# Antibody Fv designs against an FtsK gamma domain-containing protein

Target, an FtsK gamma domain-containing protein from Anaerolineae: MNSTTNFEVTQDVRQKVIKFVIQNGFITNRQCRLLLGIGYGQAIALFRKLVESGELIREGKTSSVRYRLPIK

Starting Fv, numbered sequentially along the heavy (H:) and light (L:) chains: VH: QVQLVQSGAEVKKPGASVKVSCKASGYTFTDYIMNWVRQATGQGLEWMGGMLPKFDLAGYAQKFQGRVTMTTNTAISTAYMELSSLRSEDTAVYYCVRSILVRIGDYLSYPLDPWGQGTLVTVSS VL: QSVLTQPPSASGTPGQRVTISCSGSSSNIGGFFVSWYQQLPGTAPKLLIYSNNKRPSGVPDRFSGSKSGTSASLAIGGLQSEDEADYYCAAETGDDGTPGVFGGGTRLTVL

Computed backbone of the complex, before any changes:
């Protein structure tokens, strides 16, 4: 039986990112990596989960991607 | 029609805490960030932090980290700001104010509208 | 000290045009949007200008905003006695959170 671990989005990680976006208005992959001390792929996986949960909205094109809060 | 109504003036001693309330009406409370901004007598405006009721999370200005807590009760569309370990320099009018998201091309802007009427907190011995 | 610099006072007579300056840096005004707030005596601030030069509904067109480089300006044409108030610029930043930073305010006296 093969056990596989994926990158885990803890409540603490989720809260750090959302609080950063409340403070900053948006977050980029680079800012996420600096904030959390994680790698590029881990930041992508985190953002994918937060977008799927409706907690962030992905905006922009390939080189200018950023994530904002779902607010009006 | 959009309105923010704050709790009344408070007088506190140094070392105490204060909790100011802000009742919102006329809009969907959970769709906007609620901010707290203070103004010492005869001084400028100072952003303290913002609270997103939808996720029950707040982001605070660095100056207030560890002393401020921002919460909401979404059932009654009310935001709260609690400031602890009060000092005389915390004497100020405290405002709740809503952020509105505005998109200009590829940029985002977050102007503040509307403001509550303000709550005077006086810290004196 | 405020991150954004405004003159502490300004004055004019009814009918004149007055400008209020707001000086910042590339990390705020130079790269991001500017808002202006009017605070009438004894009242809460009110949004006057957003996104550098846009007026909310209900704000007269004699109020206008502009931005050049790292500076912003509020112009009040056809000055009226009810324009006597404190005026604050604010700018969003990439560094200090939203809504960013405020100027120290300018007290406008209508003579």
């Amino acid at each position: 039986m093969n056990s596989t671990t994926n990158f885990e989005v803890t409540q603490d990680v989720r809260q750090k990112v959302i609080k950063f976006v409340i403070q900053n208005g948006f977050i980029t992959n680079r800012q996420c990596r600096l904030l959390l001390g994680i790698g590029y792929g881990q930041a992508i996986a985190l953002f994918r989960k937060l977008v799927e949960s409706g907690e962030l909205i992905r905006e922009g094109k390939t080189s200018s991607v950023r994530y904002r809060l779902p607010i009006k | 029609q959009v309105q923010l109504v704050q709790s009344g003036a408070e007088v506190k001693k140094p070392g105490a805490s204060v909790k100011v309330s802000c009742k919102a009406s006329g809009y969907t409370f959970t769709d906007y960030i609620m901010n707290w901004v203070r103004q010492a007598t005869g001084q400028g405006l100072e952003w303290m932090g913002g609270m997103l009721p939808k996720f029950d999370l707040a982001g605070y200005a660095q100056k207030f980290q560890g002393r401020v807590t921002m919460t909401t009760n979404t059932a009654i569309s009310t935001a709260y700001m609690e400031l602890s370990s009060l000092r005389s320099e915390d004497t100020a009018v405290y405002y709740c104010v809503r952020s509105i998201l505005v998109r200009i091309g590829d940029y985002l802007s977050y102007p503040l509208d509307p403001w509550g009427q303000g709550t005077l907190v006086t810290v004196s011995s | 000290q405020s991150v954004l610099t405004q003159p502490p006072s300004a004055s004019g007579t009814p009918g004149q045009r007055v400008t209020i300056s707001c000086s910042g840096s590339s990390s705020n005004i130079g790269g991001f949007f500017v808002s202006w707030y009017q605070q009438l005596p004894g009242t809460a601030p009110k949004l006057l200008i957003y996104s550098n030069n846009k007026r909310p509904s209900g704000v007269p067109d004699r109020f206008s905003g502009s931005k050049s480089g790292t500076s912003a300006s509020l112009a009040i044409g056809g000055l009226q006695s009810e324009d006597e108030a404190d005026y604050y610029c604010a700018a969003e930043t990439g560094d200090d959170g939203t809504p960013g930073v405020f100027g120290g305010g300018t007290r406008l006296t209508v003579l």

All structures and binding outcomes here were predicted in silico, not measured.

## Design 1

Substituting D to Y at position H:31 was predicted to be strongly deleterious. In CDR-H1, H:D31 had met target K72 with packing, a backbone hydrogen bond and a salt bridge. Tyrosine removed the charge and added bulk, which may explain why no reliable pose emerged.

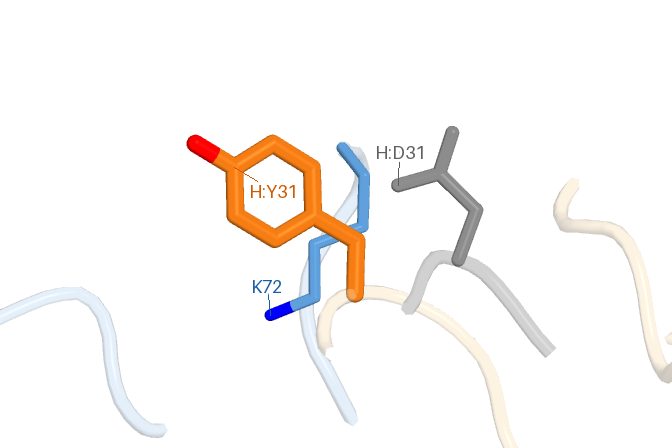
D to Y at H:31 beside target K72, with the old side chain gray, the new orange and the target blue. Each close-up shows one of several predicted models, with close polar atoms joined by dashes; the description keeps to bonds found in a majority of the models.

## Design 2

L to E at position H:108 came out far behind in the prediction. This CDR-H3 leucine had packed against target R66 and R68. Glutamate might have paired with either, yet the complex could not be modelled confidently, suggesting that nonpolar packing mattered more than opposite charge.

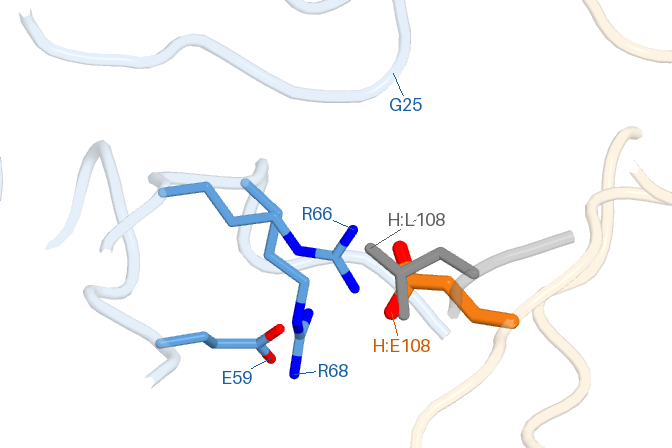
L to E at H:108, overlaid near target E59, R66 and R68.

## Design 3

The calculation strongly disfavored Y to A at position H:32. The CDR-H1 ring had rested against target K72, and alanine was probably too small to support that lysine. The pose became uncertain.

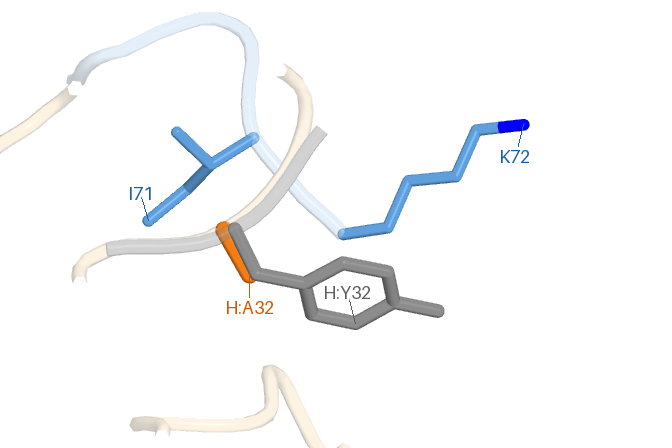
Y to A at H:32, overlaid near target I71 and K72.

## Design 4

F to Q at position H:55 with A to K at H:58, both in CDR-H2, made binding much less likely, by the model. H:F55 had covered target I18, E55 and P70, while H:A58 only grazed K19 and I22. No dependable pose remained. Lost hydrophobic cover or repulsion from K19 could have been responsible.

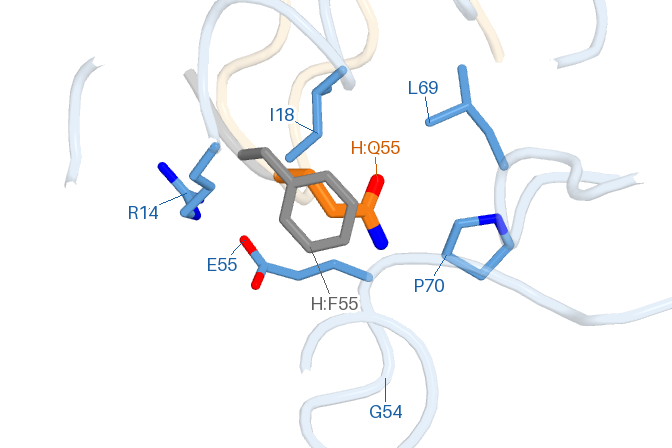
F to Q at H:55, overlaid near target I18, E55 and P70.

## Design 5

K to D at position H:54 was predicted to destabilize the complex greatly. The CDR-H2 lysine had hydrogen-bonded to the backbone of target P70. Aspartate is shorter and cannot donate to a carbonyl, a possible reason the binder found no clear placement.

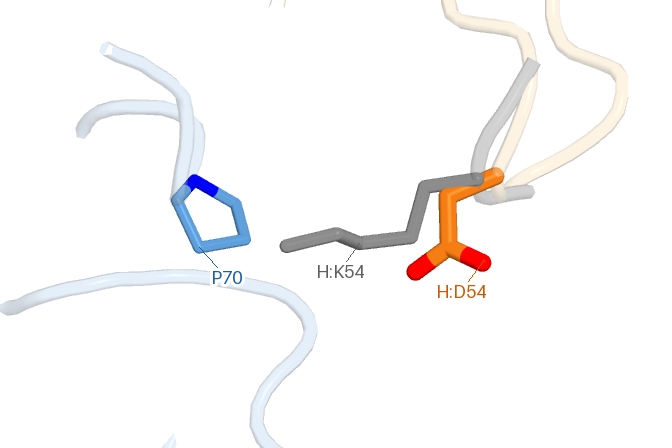
K to D at H:54, overlaid near target P70.

## Design 6

Y to E at position H:107 with G to N at L:100 came out far ahead in the prediction and replaced the starting Fv as the reference. Neither site explained this directly: H:E107 only brushed target R66, as the tyrosine had, and E59, while L:100 in CDR-L3 had no persistent contact before or after.

The surrounding CDR-H3 contacts did change. H:L101 gained packing on target I71, and H:L108 gained packing and a backbone hydrogen bond with E59. H:R103 lost its salt bridge to E59 but escaped the like charges of R66 and R68. This rearrangement may have helped, though neither substitution could be credited alone.

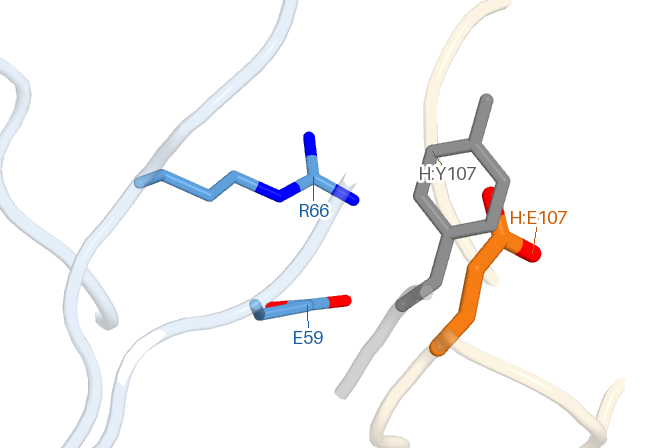
Y to E at H:107 near target E59 and R66, with the old binder overlaid on the new pose.

## Design 7

G to L at position H:59 plus Y to I at H:110 was heavily disfavored by the calculation. H:G59 in CDR-H2 had skimmed target K19 and I22. H:Y110 in CDR-H3 had packed on R68 and I71 and hydrogen-bonded to the L69 backbone. Crowding by leucine or loss of the tyrosine's ring and hydroxyl could account for the unresolved pose.

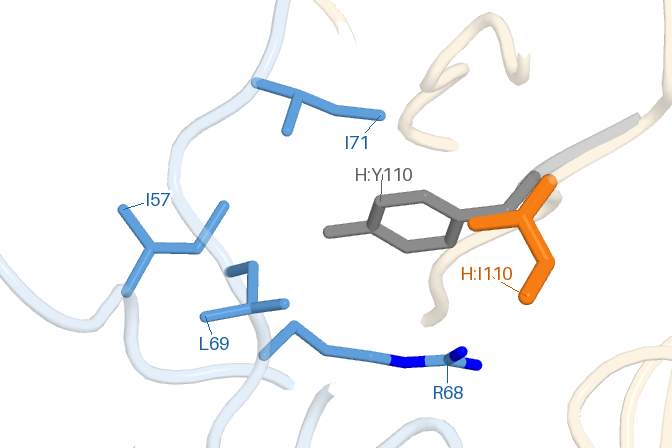
Y to I at H:110, overlaid near target R68, L69 and I71.

## Design 8

F to M at position H:55 was predicted to be beneficial and was carried forward. Methionine kept the ring's packing on target I18, E55 and P70, and its flexible, nonpolar chain perhaps fitted better. The contacts alone did not explain the gain, since H:L52 lost target L69, and the backbones of L:G94 and L:G97 lost hydrogen bonds to Q31 and N24, respectively.

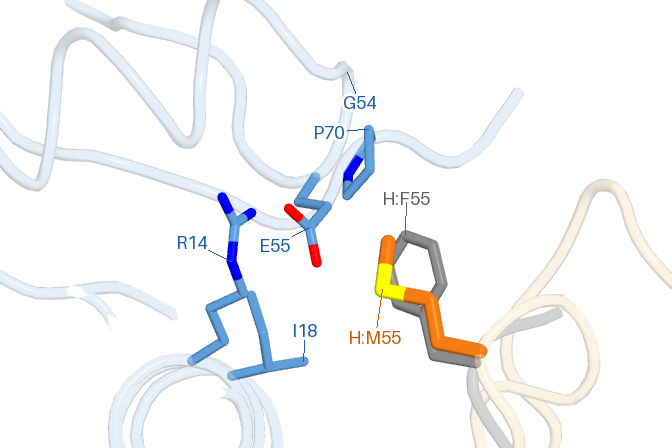
F to M at H:55 beside target I18, E55 and P70.

## Design 9

Combining G to D at position H:50, L to V at H:57 and S to D at H:99 was predicted to be highly destabilizing. H:L57 in CDR-H2 had packed along the target helix at Q15, I18 and K19, while H:G50 and H:S99 lightly touched I22 and I71, respectively. No credible pose was found. Valine had less reach, and the aspartates may have put charge against hydrophobic surface.

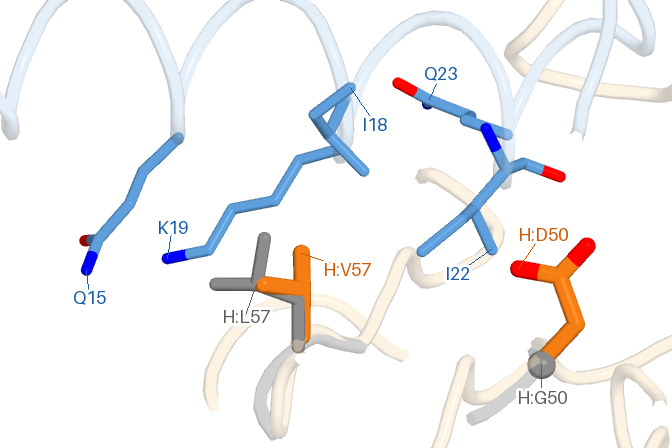
L to V at H:57 and G to D at H:50, overlaid near target Q15, I18, K19 and I22.

## Design 10

L to N at position H:57, S to R at H:99 and T to D at L:98 together fell far behind in the prediction. H:N57 hydrogen-bonded to the target Q15 backbone and packed on I18 and I22, giving up K19. H:R99 found no stable partner, and L:D98 lost the threonine's backbone hydrogen bond with Q23. H:L52 and H:K54 gained contacts, but H:L108 left target I57 and E59, possibly the greater cost.

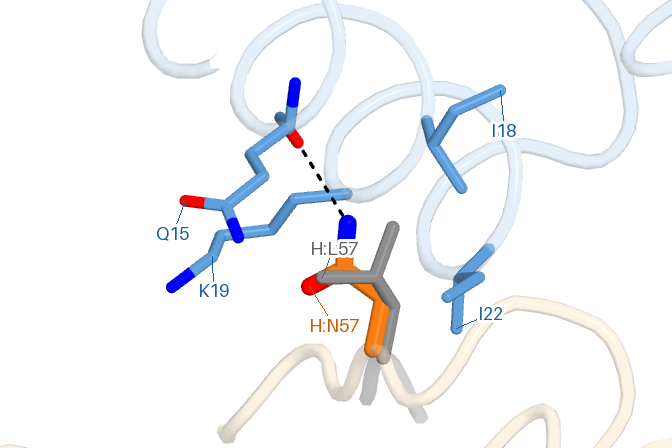
L to N at H:57 beside target Q15, I18, K19 and I22.

## Design 11

With D to S at position H:31, Y to K at H:32 and L to V at H:108, the model made binding far less likely. The pose was unreliable. The first pair replaced an acid and a ring around target K72 and introduced a like charge. Valine may also have fallen short of I57, E59 and R68, which H:L108 had covered.

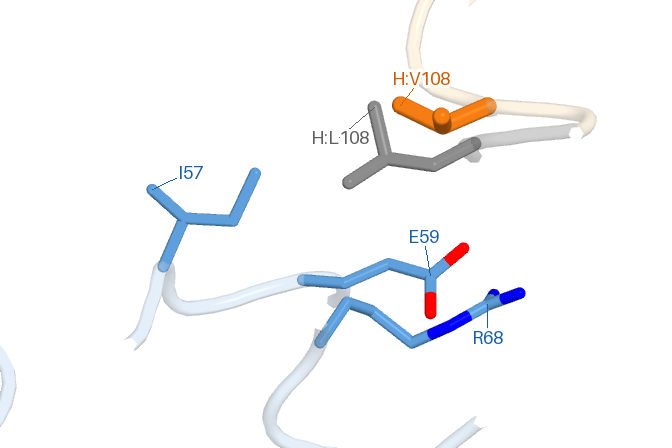
L to V at H:108, overlaid near target I57, E59 and R68.

## Design 12

L to Y at position H:101 with P to S at L:99 was predicted to be very deleterious. In CDR-H3, tyrosine kept the packing on target I71 and the backbone bond with K72, but no longer packed on K72. L:S99 made a backbone hydrogen bond with Q23, which proline could not donate. However, the binder shifted and H:L108 lost I57 and E59, perhaps to accommodate the larger ring.

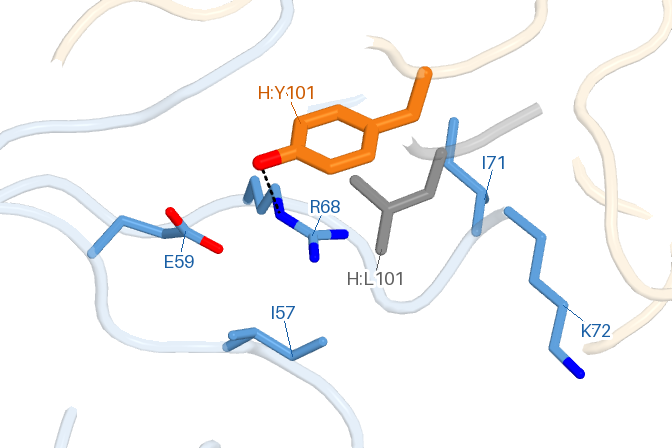
L to Y at H:101 near target R68, I71 and K72.

## Design 13

S to K at position H:99 was strongly disfavored by the calculation. The lysine grazed target I22 instead of I71 and formed no salt bridge. As in design 10, H:L52 and H:K54 gained contacts while H:L108 lost some, here its packing on I57 and backbone bonds to E59 and R68. A long, charged side chain at the base of CDR-H3 seemed to unseat the loop.

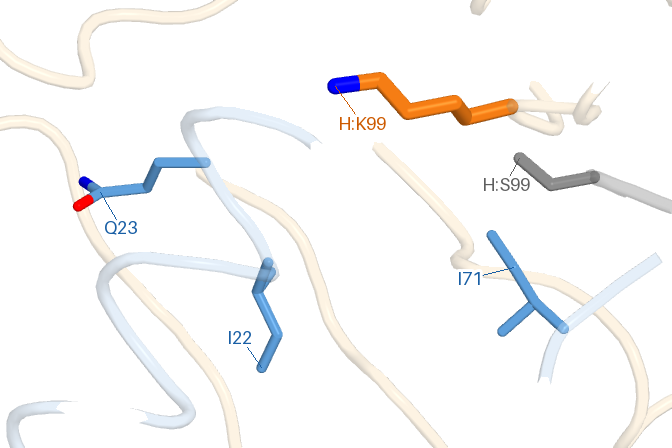
S to K at H:99 near target I22, Q23 and I71.

## Design 14

D to Y at position H:106, Y to W at H:110 and F to T at L:32 were jointly predicted to destabilize the complex severely. H:D106 had lain loosely beside target E59, G60 and K61, and L:F32 in CDR-L1 had packed on F26 and R66. Threonine removed that ring, while tryptophan replaced the tyrosine that bonded to the target L69 backbone. Without a trustworthy pose, the causes could not be separated.

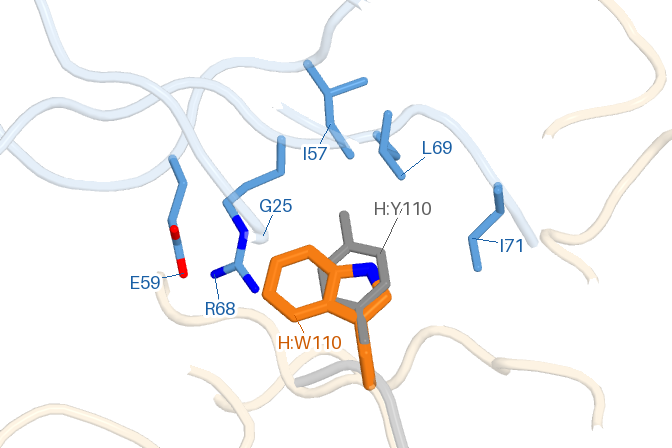
Y to W at H:110, overlaid near target R68, L69 and I71.

## Design 15

E to Y at position H:107, G to T at L:94 and P to V at L:99 were favored by the calculation and became the reference. Each turned a glancing contact into packing. The restored H:Y107 covered target E59, G60 and S64 and hydrogen-bonded to S64. In CDR-L3, L:T94 packed on F26 and L:V99 on N24 and G25. H:D106 also gained packing on G60 and L:G97 regained its bond to N24, although H:L101 lost packing on K72. The broader coverage probably helped, and the tyrosine's return suggested that glutamate had not been essential.

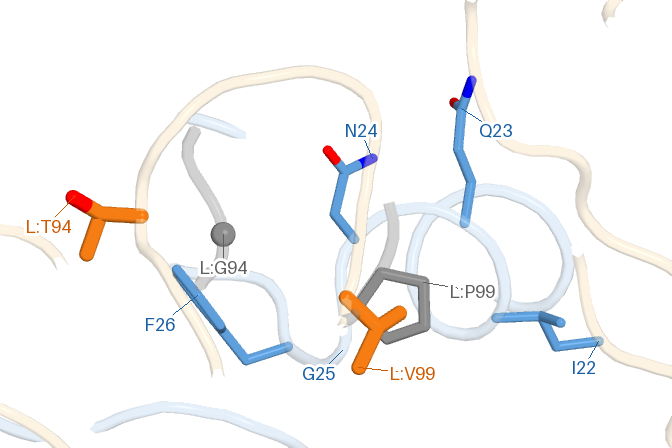
P to V at L:99 and G to T at L:94 beside target N24, G25 and F26.

## Design 16

L to G at position H:52, L to Y at H:108 and T to E at L:94 came out behind in the prediction. H:G52 and L:E94 retained only faint contact with target I22 and F26, respectively, where their predecessors had packed. H:Y108 held I57 and E59 but lost R68. L:V99 gained a backbone bond with Q23, while H:M55 lost E55 and H:D106 lost packing on G60. Thinner packing was a plausible cause.

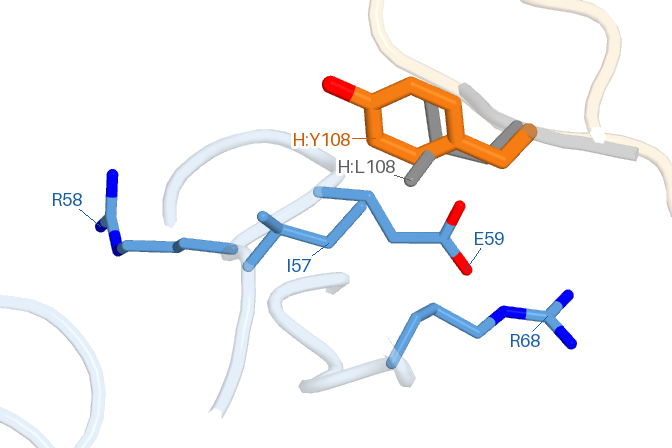
L to Y at H:108 beside target I57, E59 and R68.

## What the predictions favored

Design 15 was the best overall, far ahead of the start in the prediction and with a confidently modelled interface. It carried F to M at H:55, G to T at L:94, P to V at L:99 and G to N at L:100.

Final sequence: VH: QVQLVQSGAEVKKPGASVKVSCKASGYTFTDYIMNWVRQATGQGLEWMGGMLPKMDLAGYAQKFQGRVTMTTNTAISTAYMELSSLRSEDTAVYYCVRSILVRIGDYLSYPLDPWGQGTLVTVSS VL: QSVLTQPPSASGTPGQRVTISCSGSSSNIGGFFVSWYQQLPGTAPKLLIYSNNKRPSGVPDRFSGSKSGTSASLAIGGLQSEDEADYYCAAETTDDGTVNVFGGGTRLTVL

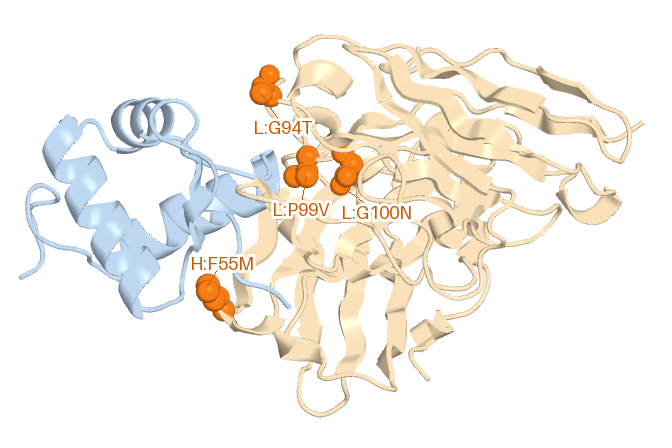
The final complex, with the target pale blue, the binder pale orange and side chains differing from the start as orange spheres.

Against the target helix around I18 and I22, the predictions favored nonpolar side chains: H:L52, H:L57 and H:M55, with methionine preferred to phenylalanine. Around target I71 and K72, they favored keeping H:D31, H:Y32 and H:L101. The strand residues I57, E59 and R68 suited H:L108, with H:Y107 and H:Y110 supplying rings and hydrogen bonds on either side. The target loop around F26 suited aromatic L:F32 and compact, branched L:T94 and L:V99, though these were only tested in combinations.

Acidic H:D106 and L:E92 paired with target K61 and R68, but adding charge was no general recipe. The predictions argued against acid at H:54 or H:108, a long basic residue at H:99, tyrosine at H:31, trimming the ring at H:32, and changes that loosened H:L108 from the target's strands.